# A minibinder for 2-oxoglutarate ferredoxin oxidoreductase subunit beta

An arginine stands out beside a hydrophobic patch on the target, the beta subunit of a bacterial 2-oxoglutarate ferredoxin oxidoreductase. The first helix of a 65-residue minibinder ends next to it, and the binder's strands cover the neighbouring surface. All structures and outcomes here are computed predictions, with no binding measurements behind them.

Target sequence: MAEVTQLIHHYLRHDKKFPHVFCPGCGHGIVLGSLIRSVHALSIAKDDVALVAGIGCSGRMAVYVDFNTVHAVHGRALTIATGIKMARPGMHVIVVMGDGDALSIGGNHFIHAARRNIGLTVLVLNNFIYGMTGGQCSSTTPTESWTTTSPYGALEKPFDIVNMATAAGANFVARGTVFHVKTLDRLVQQALTRRGFNVVEILTPCHTQFGRKNAFKTPVDMYMWLKKNAVPLESYEKLSPETAAKRIPIGIFAERDELPLEDRHAEMRRKLAGGKA

Starting binder: MIYYILAYLMLNDRFRLVDYEERDGRYYITFIKIDEDDDDGKVTVDIPAGASLEAVEERFEEVER

In silico complex, binder last:
């Protein structure tokens, strides 16, 4: 498509040649593509975007995209993003972090930002691998049979980003995948336009893992697994209990329109200024 | 050239890159088309390494049809 060439020239950094791109089957490149298409579709100016990337592979997004970018140190992405949003309430502040980065702060910063309803678009990349300990894929793995092959260990309860964000009071909570591109683009666009704390969990399973044996063998295997096992919420609710146990619902899980912290602060400042007049 | 092709596939909402290889002055690019029949697993195209950006773009537009 001719418009894809325009996206390349407008949104990717050019240091006299095209930047390095992500490896085949890398979910981070697909998420970056979705983010770029969404910003473009919404006519959001590049200078109005701040991208705060967490540590690890998500930091590569900040290298390639021509937005205002920050590389956060471990556990600091939401804190930095909050500061940016409070200082510049008119900016679209986007946070990209892995599920492990979100979990490494014990969920405290995540829950606090959600409860305060800070106007952020938060993309949590769930690669199914972070929760693995000693080569097990246990934290967000959708297949229960995976865990029944471990004769000596009790399973830790999976960490559920969607339920945590919903319970904490986020204005928007959704799940998409790197295969269901049109759905992902719509969810990202909604998260970019809604006020308050907006969370999109994105299933980005890795077909390879450095030093780990539980990844999919090829990118095709990963895409076909997502196609088969990630089901729109409306269809998911119609599944038999046996089938539903082996599937992951995608779509929108929570929607609220509560006033965000930055708007409450702006209103308070106007009242104080008017009182001084 | 190859970085442009990879960026094109990254930003395209219809394709997913599987692998690529350079041989004898050509790039052999394997991808899947999203929203095709379940039977269409992979497509491989070859592009001369010296091809113009317009030629690369035209090649992928042909595949989209």
């Amino acid at each position: 498509m001719a418009e894809v060439t325009q996206l390349i020239h407008h949104y990717l950094r050019h240091d006299k040649k095209f930047p390095h791109v992500f490896c085949p089957g890398c979910g981070h490149g697909i998420v970056l593509g979705s983010l770029i298409r969404s910003v473009h579709a919404l006519s959001i100016a590049k200078d109005d975007v701040a991208l705060v990337a967490g540590i690890g592979c998500s930091g590569r997004m900040a290298v390639y995209v021509d937005f205002n970018t920050v590389h956060a140190v471990h556990g600091r992405a939401l804190t930095i993003a909050t500061g940016i949003k409070m200082a510049r309430p008119g900016m679209h502040v986007i946070v990209v972090m892995g599920d492990g980065d979100a979990l490494s702060i014990g969920g405290n910063h995540f829950i606090h930002a959600a409860r305060r309803n800070i106007g952020l678009t938060v993309l949590v990349l769930n690669n199914f691998i972070y929760g693995m300990t000693g080569g097990q894929c246990s934290s967000t793995t959708p297949t229960e049979s995976w865990t029944t092959t471990s004769p000596y260990g009790a399973l830790e309860k999976p960490f559920d980003i969607v339920n945590m964000a919903t319970a904490a009071g986020a204005n928007f909570v959704a799940r998409g995948t790197v295969f269901h591109v049109k759905t992902l683009d719509r969810l990202v666009q909604q998260a970019l336009t809604r006020r308050g704390f907006n969370v999109v969990e994105i299933l980005t399973p890795c077909h390879t893992q450095f030093g780990r044996k539980n990844a999919f063998k090829t990118p095709v295997d990963m895409y076909m697994w997502l196609k088969k096992n990630a089901v729109p919420l409306e269809s998911y609710e119609k599944l038999s209990p046996e089938t539903a146990a082996k599937r992951i619902p995608i779509g929108i899980f929570a929607e609220r329109d509560e006033l965000p912290l930055e708007d409450r602060h702006a209103e308070m400042r106007r009242k104080l200024a008017g009182g001084k007049a | 050239m190859i970085y442009y092709i990879l960026a094109y596939l990254m930003l395209n909402d219809r394709f997913r890159l599987v692998d690529y290889e350079e041989r004898d002055g050509r790039y052999y690019i394997t991808f899947i088309k999203i929203d095709e029949d379940d039977d269409d697993g992979k497509v491989t195209v070859d592009i001369p390494a010296g091809a113009s950006l317009e030629a690369v773009e035209e090649r992928f537009e042909e595949v989209e049809r």

Each variant mutates the reference, meaning the best binder so far, and is compared with it.

## The binder's helices and the target's N-terminal region

The first variant combines Y8F and L11M in helix 1. Binder Y8 rests against target V4 and I8, while L11 sits among target L7, I8, L12, G33 and I36, with a backbone hydrogen bond to the target's arginine, R37. The pair is predicted to destabilize the complex. F8 trades target I8 for M1, and M11 loses target L12 and G33. Branched leucine may fill this hollow better, though neither mutation is tested alone.

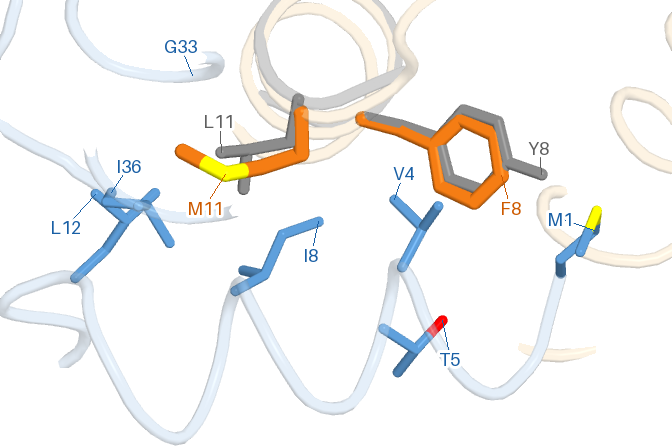
L11M and Y8F near target V4, I8, L12, G33 and I36, with old side chains in gray, new ones in orange and target residues in blue. Only one of the repeated predictions is pictured each time, with dashes for its possible hydrogen bonds; the discussion ignores those that don't recur across predictions.

L9M and L53E replace leucines in helices 1 and 2, neither of which has a lasting target contact. The calculation favors this variant, and it becomes the reference. M9 still makes no consistent contact, but E53 hydrogen bonds to target H9. Giving that histidine a polar partner is the likelier explanation, although M9 could contribute indirectly.

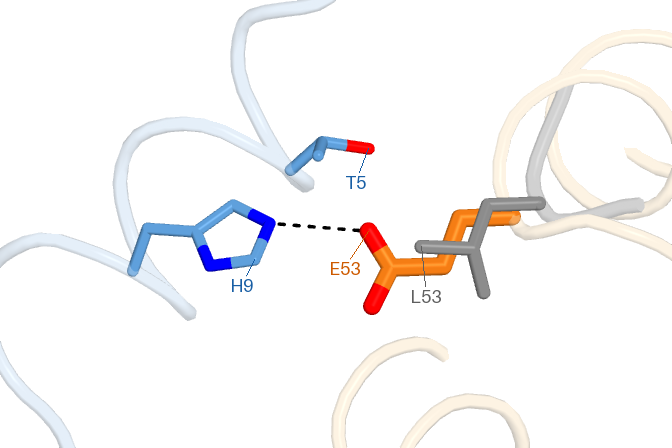
L53E beside target T5 and H9.

L6M, A7I and D13L come together. Binder L6 grazes target P19, A7 lies against target I8, and D13, in the loop after the helix, touches target R37 near the like-charged D185. These mutations are expected to hurt badly. M6 brushes target F22, I7 contacts target I8 and L12, and L13 shifts to target V181 and K182. Meanwhile, binder M10 loses target L12 and L32, and binder L11 loses target L7. Extra bulk at position 7 may displace the helix, and leaving R37 may add to the cost.

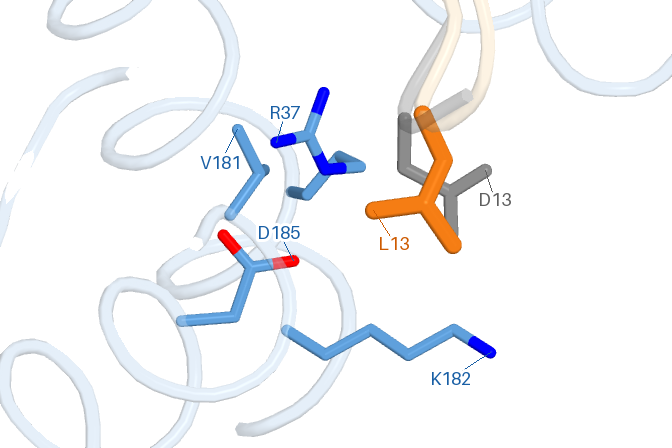
D13L among target R37, V181, K182 and D185.

## The binder's sheet and the surface around target F179 and Y223

D40W and E53Y replace two acids. Binder D40, in strand 3, touches target M224 and forms a salt bridge with K227, while E53 bonds to target H9. The prediction is essentially unchanged, so the reference stays. W40 lies against target V220 and M224, and Y53 only skims H9. New hydrophobic contact may offset the lost polar interactions.

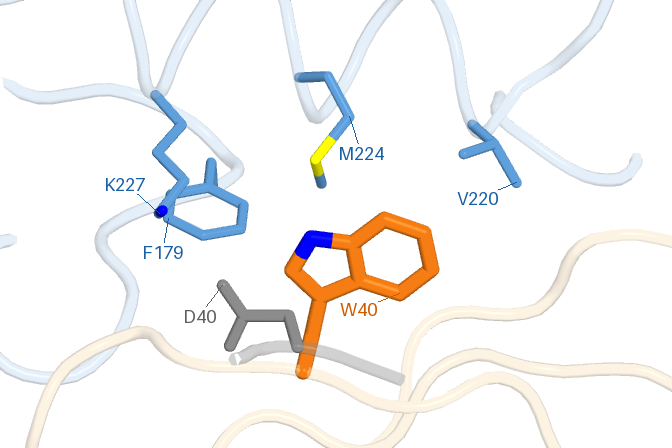
D40W with target F179, V220, M224 and K227.

The next variant pairs E36D with D40L. Binder E36 lies along target K182 and forms a salt bridge with it, as D40 does with target K227. Together the mutations are predicted to stabilize the complex, and both are carried forward. The shorter D36 keeps its salt bridge, whereas L40 has no persistent partner. Elsewhere, binder D37 meets target H180, and binder L17 gains a backbone hydrogen bond to target Y223. The loop and sheet may settle better, since contacts at the mutated positions do not explain the gain.

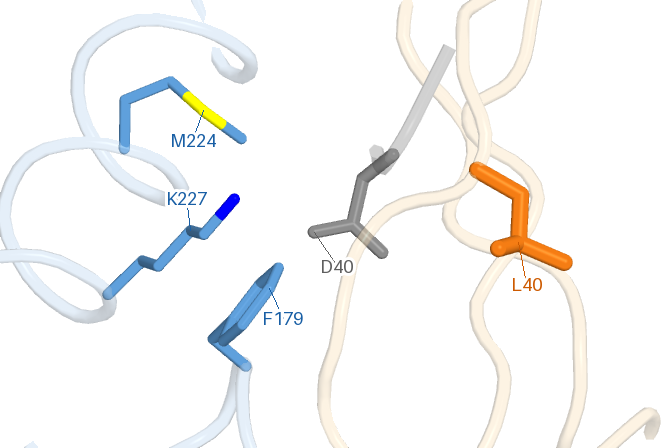
D40L near target F179, M224 and K227.

R16K and V18M alter strand 1. Binder R16 reaches target I30, V181 and Y223 and hydrogen bonds to the backbone of V178, while binder V18 touches target V220. The calculation disfavors the pair. K16 keeps the backbone bond and Y223 but exchanges I30 and V181 for target F179, and M18 still meets V220. Arginine's broader tip plausibly fits here better, though the methionine may share the blame.

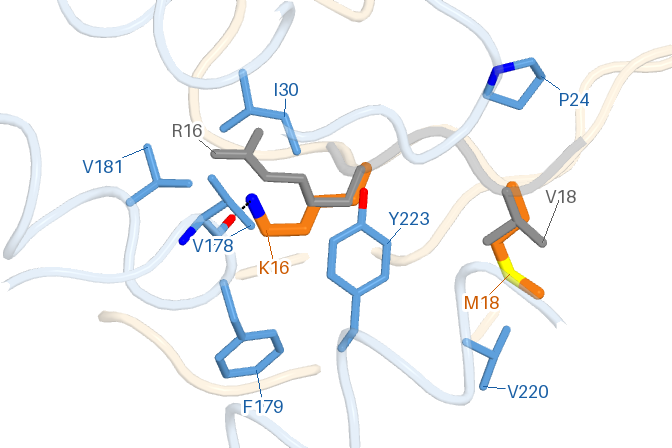
R16K and V18M with target I30, V178, F179, V181, V220 and Y223.

L17M is tried with E57P. Binder L17 covers target P24, and E57, in helix 2, hydrogen bonds to target T5 and the backbone of A2. This combination is expected to hurt. M17 preserves the leucine's contacts, but P57 touches only target M1, and binder Y4 no longer rests against T5. Proline is the likelier cause, as it cannot make those bonds and tends to distort helices.

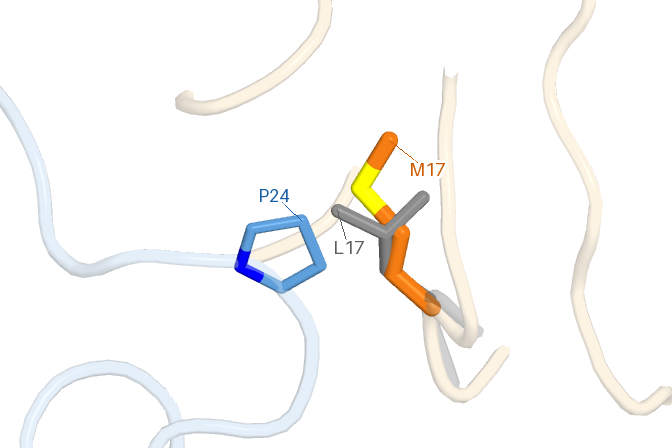
L17M next to target P24.

I32L and D39N affect strands 2 and 3. Binder I32 contacts target V220 and Y223, while D39 contacts target F179 and M224 and forms a salt bridge with K227. The calculation has no real preference, and neither mutation is kept here. L32 holds the same partners, while N39 hardly reaches K227. Binder D38 and L40 pick up target F179, perhaps compensating.

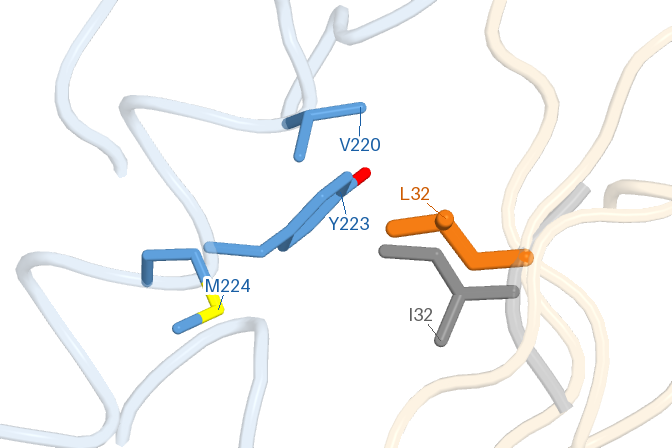
I32L against target V220, Y223 and M224.

L17A shrinks the side chain over target P24, and D39W replaces the acid paired with target K227. The variant is predicted to destabilize the complex. A17 retains P24 and adds a backbone hydrogen bond with target G25, while W39 spreads over target V220, M224 and K227. The contacts offer no clear explanation, although a smaller cover for P24 could matter.

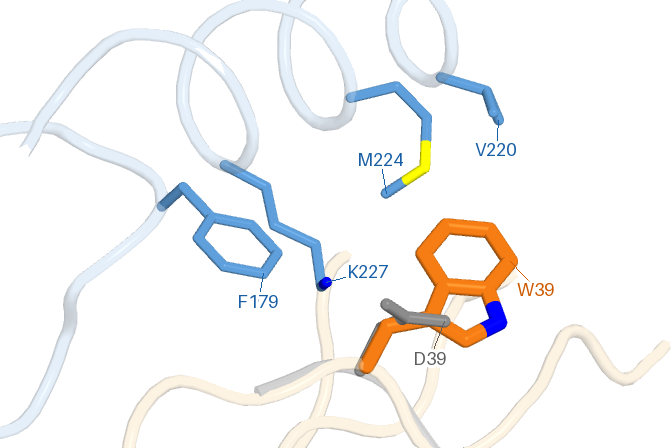
D39W amid target F179, V220, M224 and K227.

## The target R37 region and the interface rim

D13S and E57S put serines in place of the acid touching target R37 and the acid bonded to target A2 and T5. They are expected neither to help nor to hurt, and the reference stands. S13 still touches R37, and S57 keeps the T5 bond while losing A2. Neither negative charge appears essential when a small polar group remains.

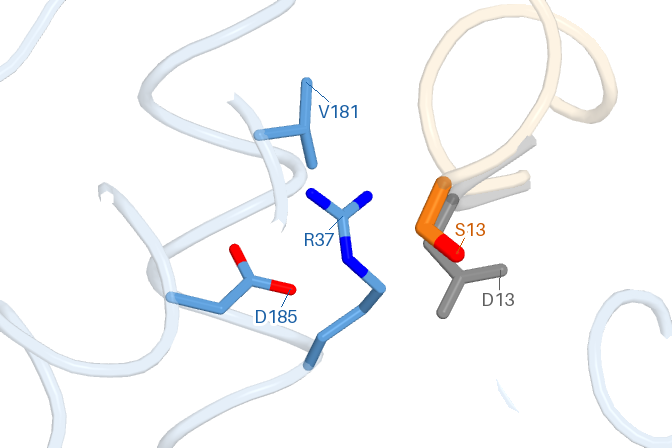
D13S near target R37, V181 and D185.

Y3G accompanies R16Y. Binder Y3 only brushes target L12, R13, H20 and V21, whereas R16 bonds to the target V178 backbone amid I30, V181 and Y223. This variant is disfavored by the calculation. G3 has no regular contact, and Y16 keeps I30 and Y223 but loses V181 and the bond. Together with R16K, this suggests that position 16 benefits from arginine's shape and hydrogen bonding, though glycine may also loosen helix 1.

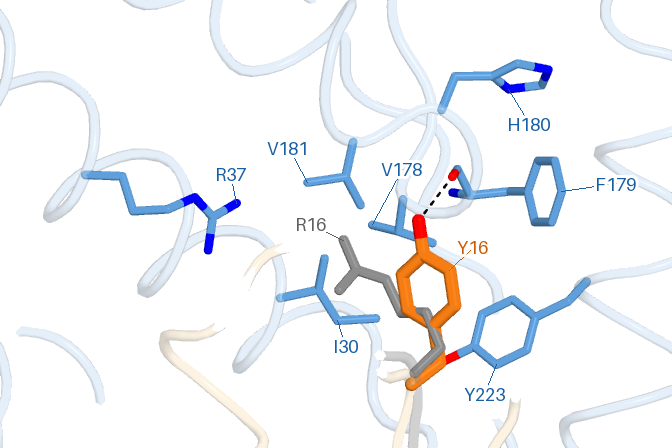
R16Y surrounded by target I30, R37, V178, V181 and Y223.

L17E and D19R change the charges along strand 1, where L17 lies on target P24 and D19 just reaches it. The predicted effect is destabilizing. Both new side chains make only glancing contact, and binder Y20 loses P24 too. A carboxylate is probably a poor match for the nonpolar proline ring.

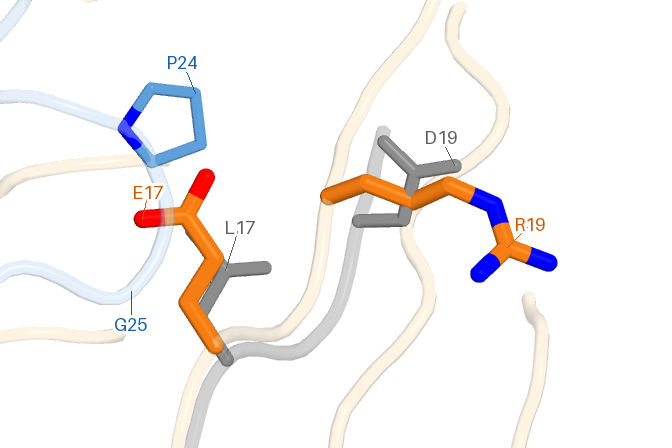
L17E and D19R beside target P24 and G25.

Y8E, D37K and E57L span the interface. Binder Y8 touches target V4, and E57 bonds to target A2 and T5. Binder D37 hydrogen bonds to the backbone of target V181, K182 and T183 and to the T183 side chain. The calculation strongly disfavors this variant. K37 disengages, L57 merely touches A2, and E8 bonds to T5 but places a charge against target V4 and I8. That charge may be costly, as may a lysine near target K182 at the positive end of a helix.

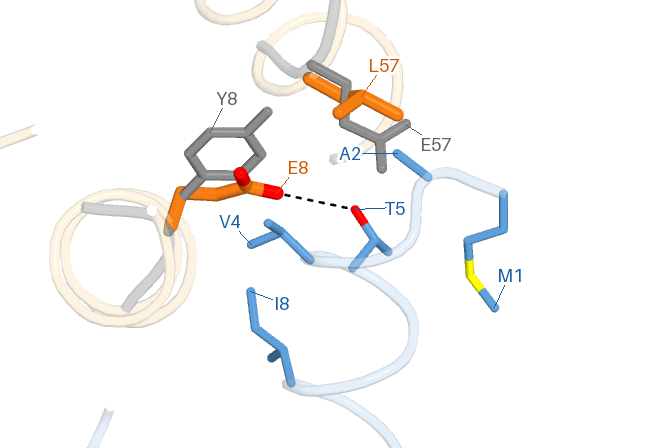
Y8E and E57L with target A2, V4, T5 and I8.

## The contacts at target F22 and F179

M10S and D37N replace a methionine nestled among target L12, F22, G29 and L32 and the aspartate capping the target helix at V181. Predicted stability stays about the same, and the variant is not adopted. S10 keeps only F22 and G29, and N37 leaves the cap, faintly touching target K227. New contacts from binder Y3, L6 and A7 to target R13, F18 and F22, respectively, may compensate. Loss of the cap alone therefore seems insufficient to explain the preceding variant.

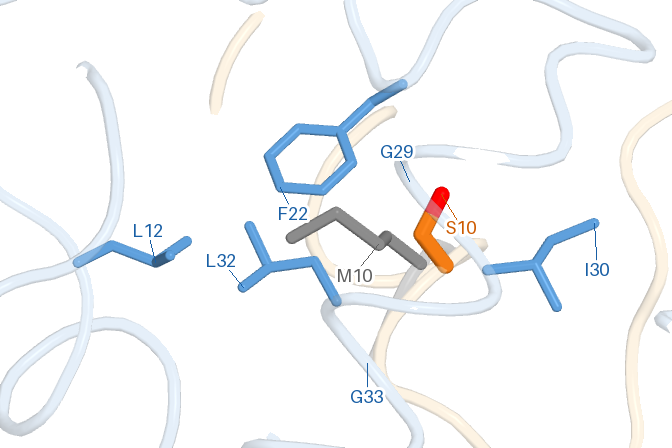
M10S among target L12, F22, G29 and L32.

I32L returns with I34V and L40A. Binder I32 touches target V220 and Y223, I34 touches target F179 and V181, and L40 has no stable partner. The set is expected to help and becomes the reference. L32 keeps Y223, V34 and A40 both meet F179, and binder R16 gains a hydrogen bond to the F179 backbone while losing target I30. Smaller side chains may let the sheet sit closer, but no single mutation can be credited.

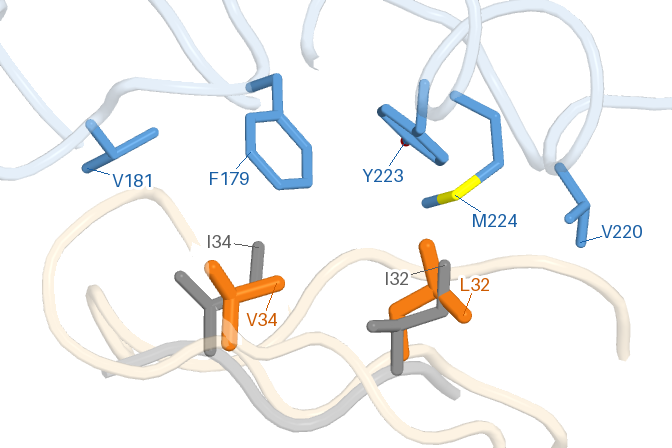
I32L and I34V facing target F179, V181, V220 and Y223.

## The interface as a whole

This last variant is the best overall, and the calculation favors it far above the start. It carries L9M, I32L, I34V, E36D, D40A (by way of leucine) and L53E.

Final binder: MIYYILAYMMLNDRFRLVDYEERDGRYYITFLKVDDDDDAGKVTVDIPAGASEEAVEERFEEVER

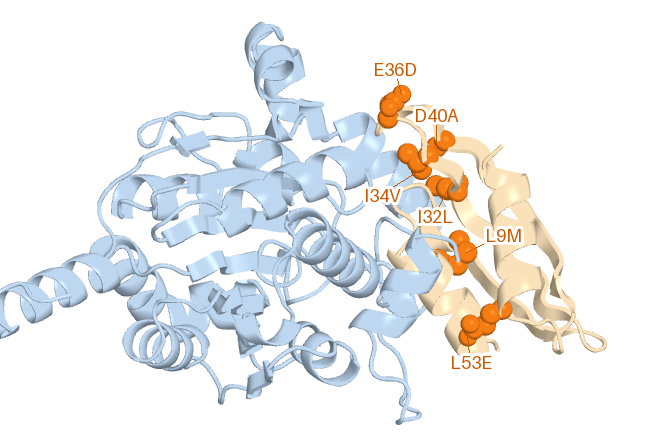
The final complex, with the target in pale blue, the binder in pale orange and side chains that differ from the start as orange spheres.

The predictions favor a hydrophobic face on binder helix 1, with Y4, a small A7, Y8 and L11 around target I8. Binder M10 extends this face to target F22, although serine is tolerated there alongside D37N. In strand 1, they favor arginine at position 16 for the backbone of target V178 and F179, and leucine at 17 over target P24. Modest nonpolar side chains at binder positions 32, 34 and 40 suit target Y223 and F179.

At the rim, the favored design offers hydrogen bond partners at 53 and 57 for target H9 and T5, and aspartates at 36 and 37 near target K182. A salt bridge from position 40 appears dispensable. The changes to avoid, all inferred from combined mutations, are acids at 8 or 17, added bulk at 7, replacement of R16, lysine at 37, and proline or glycine at the helical positions tried.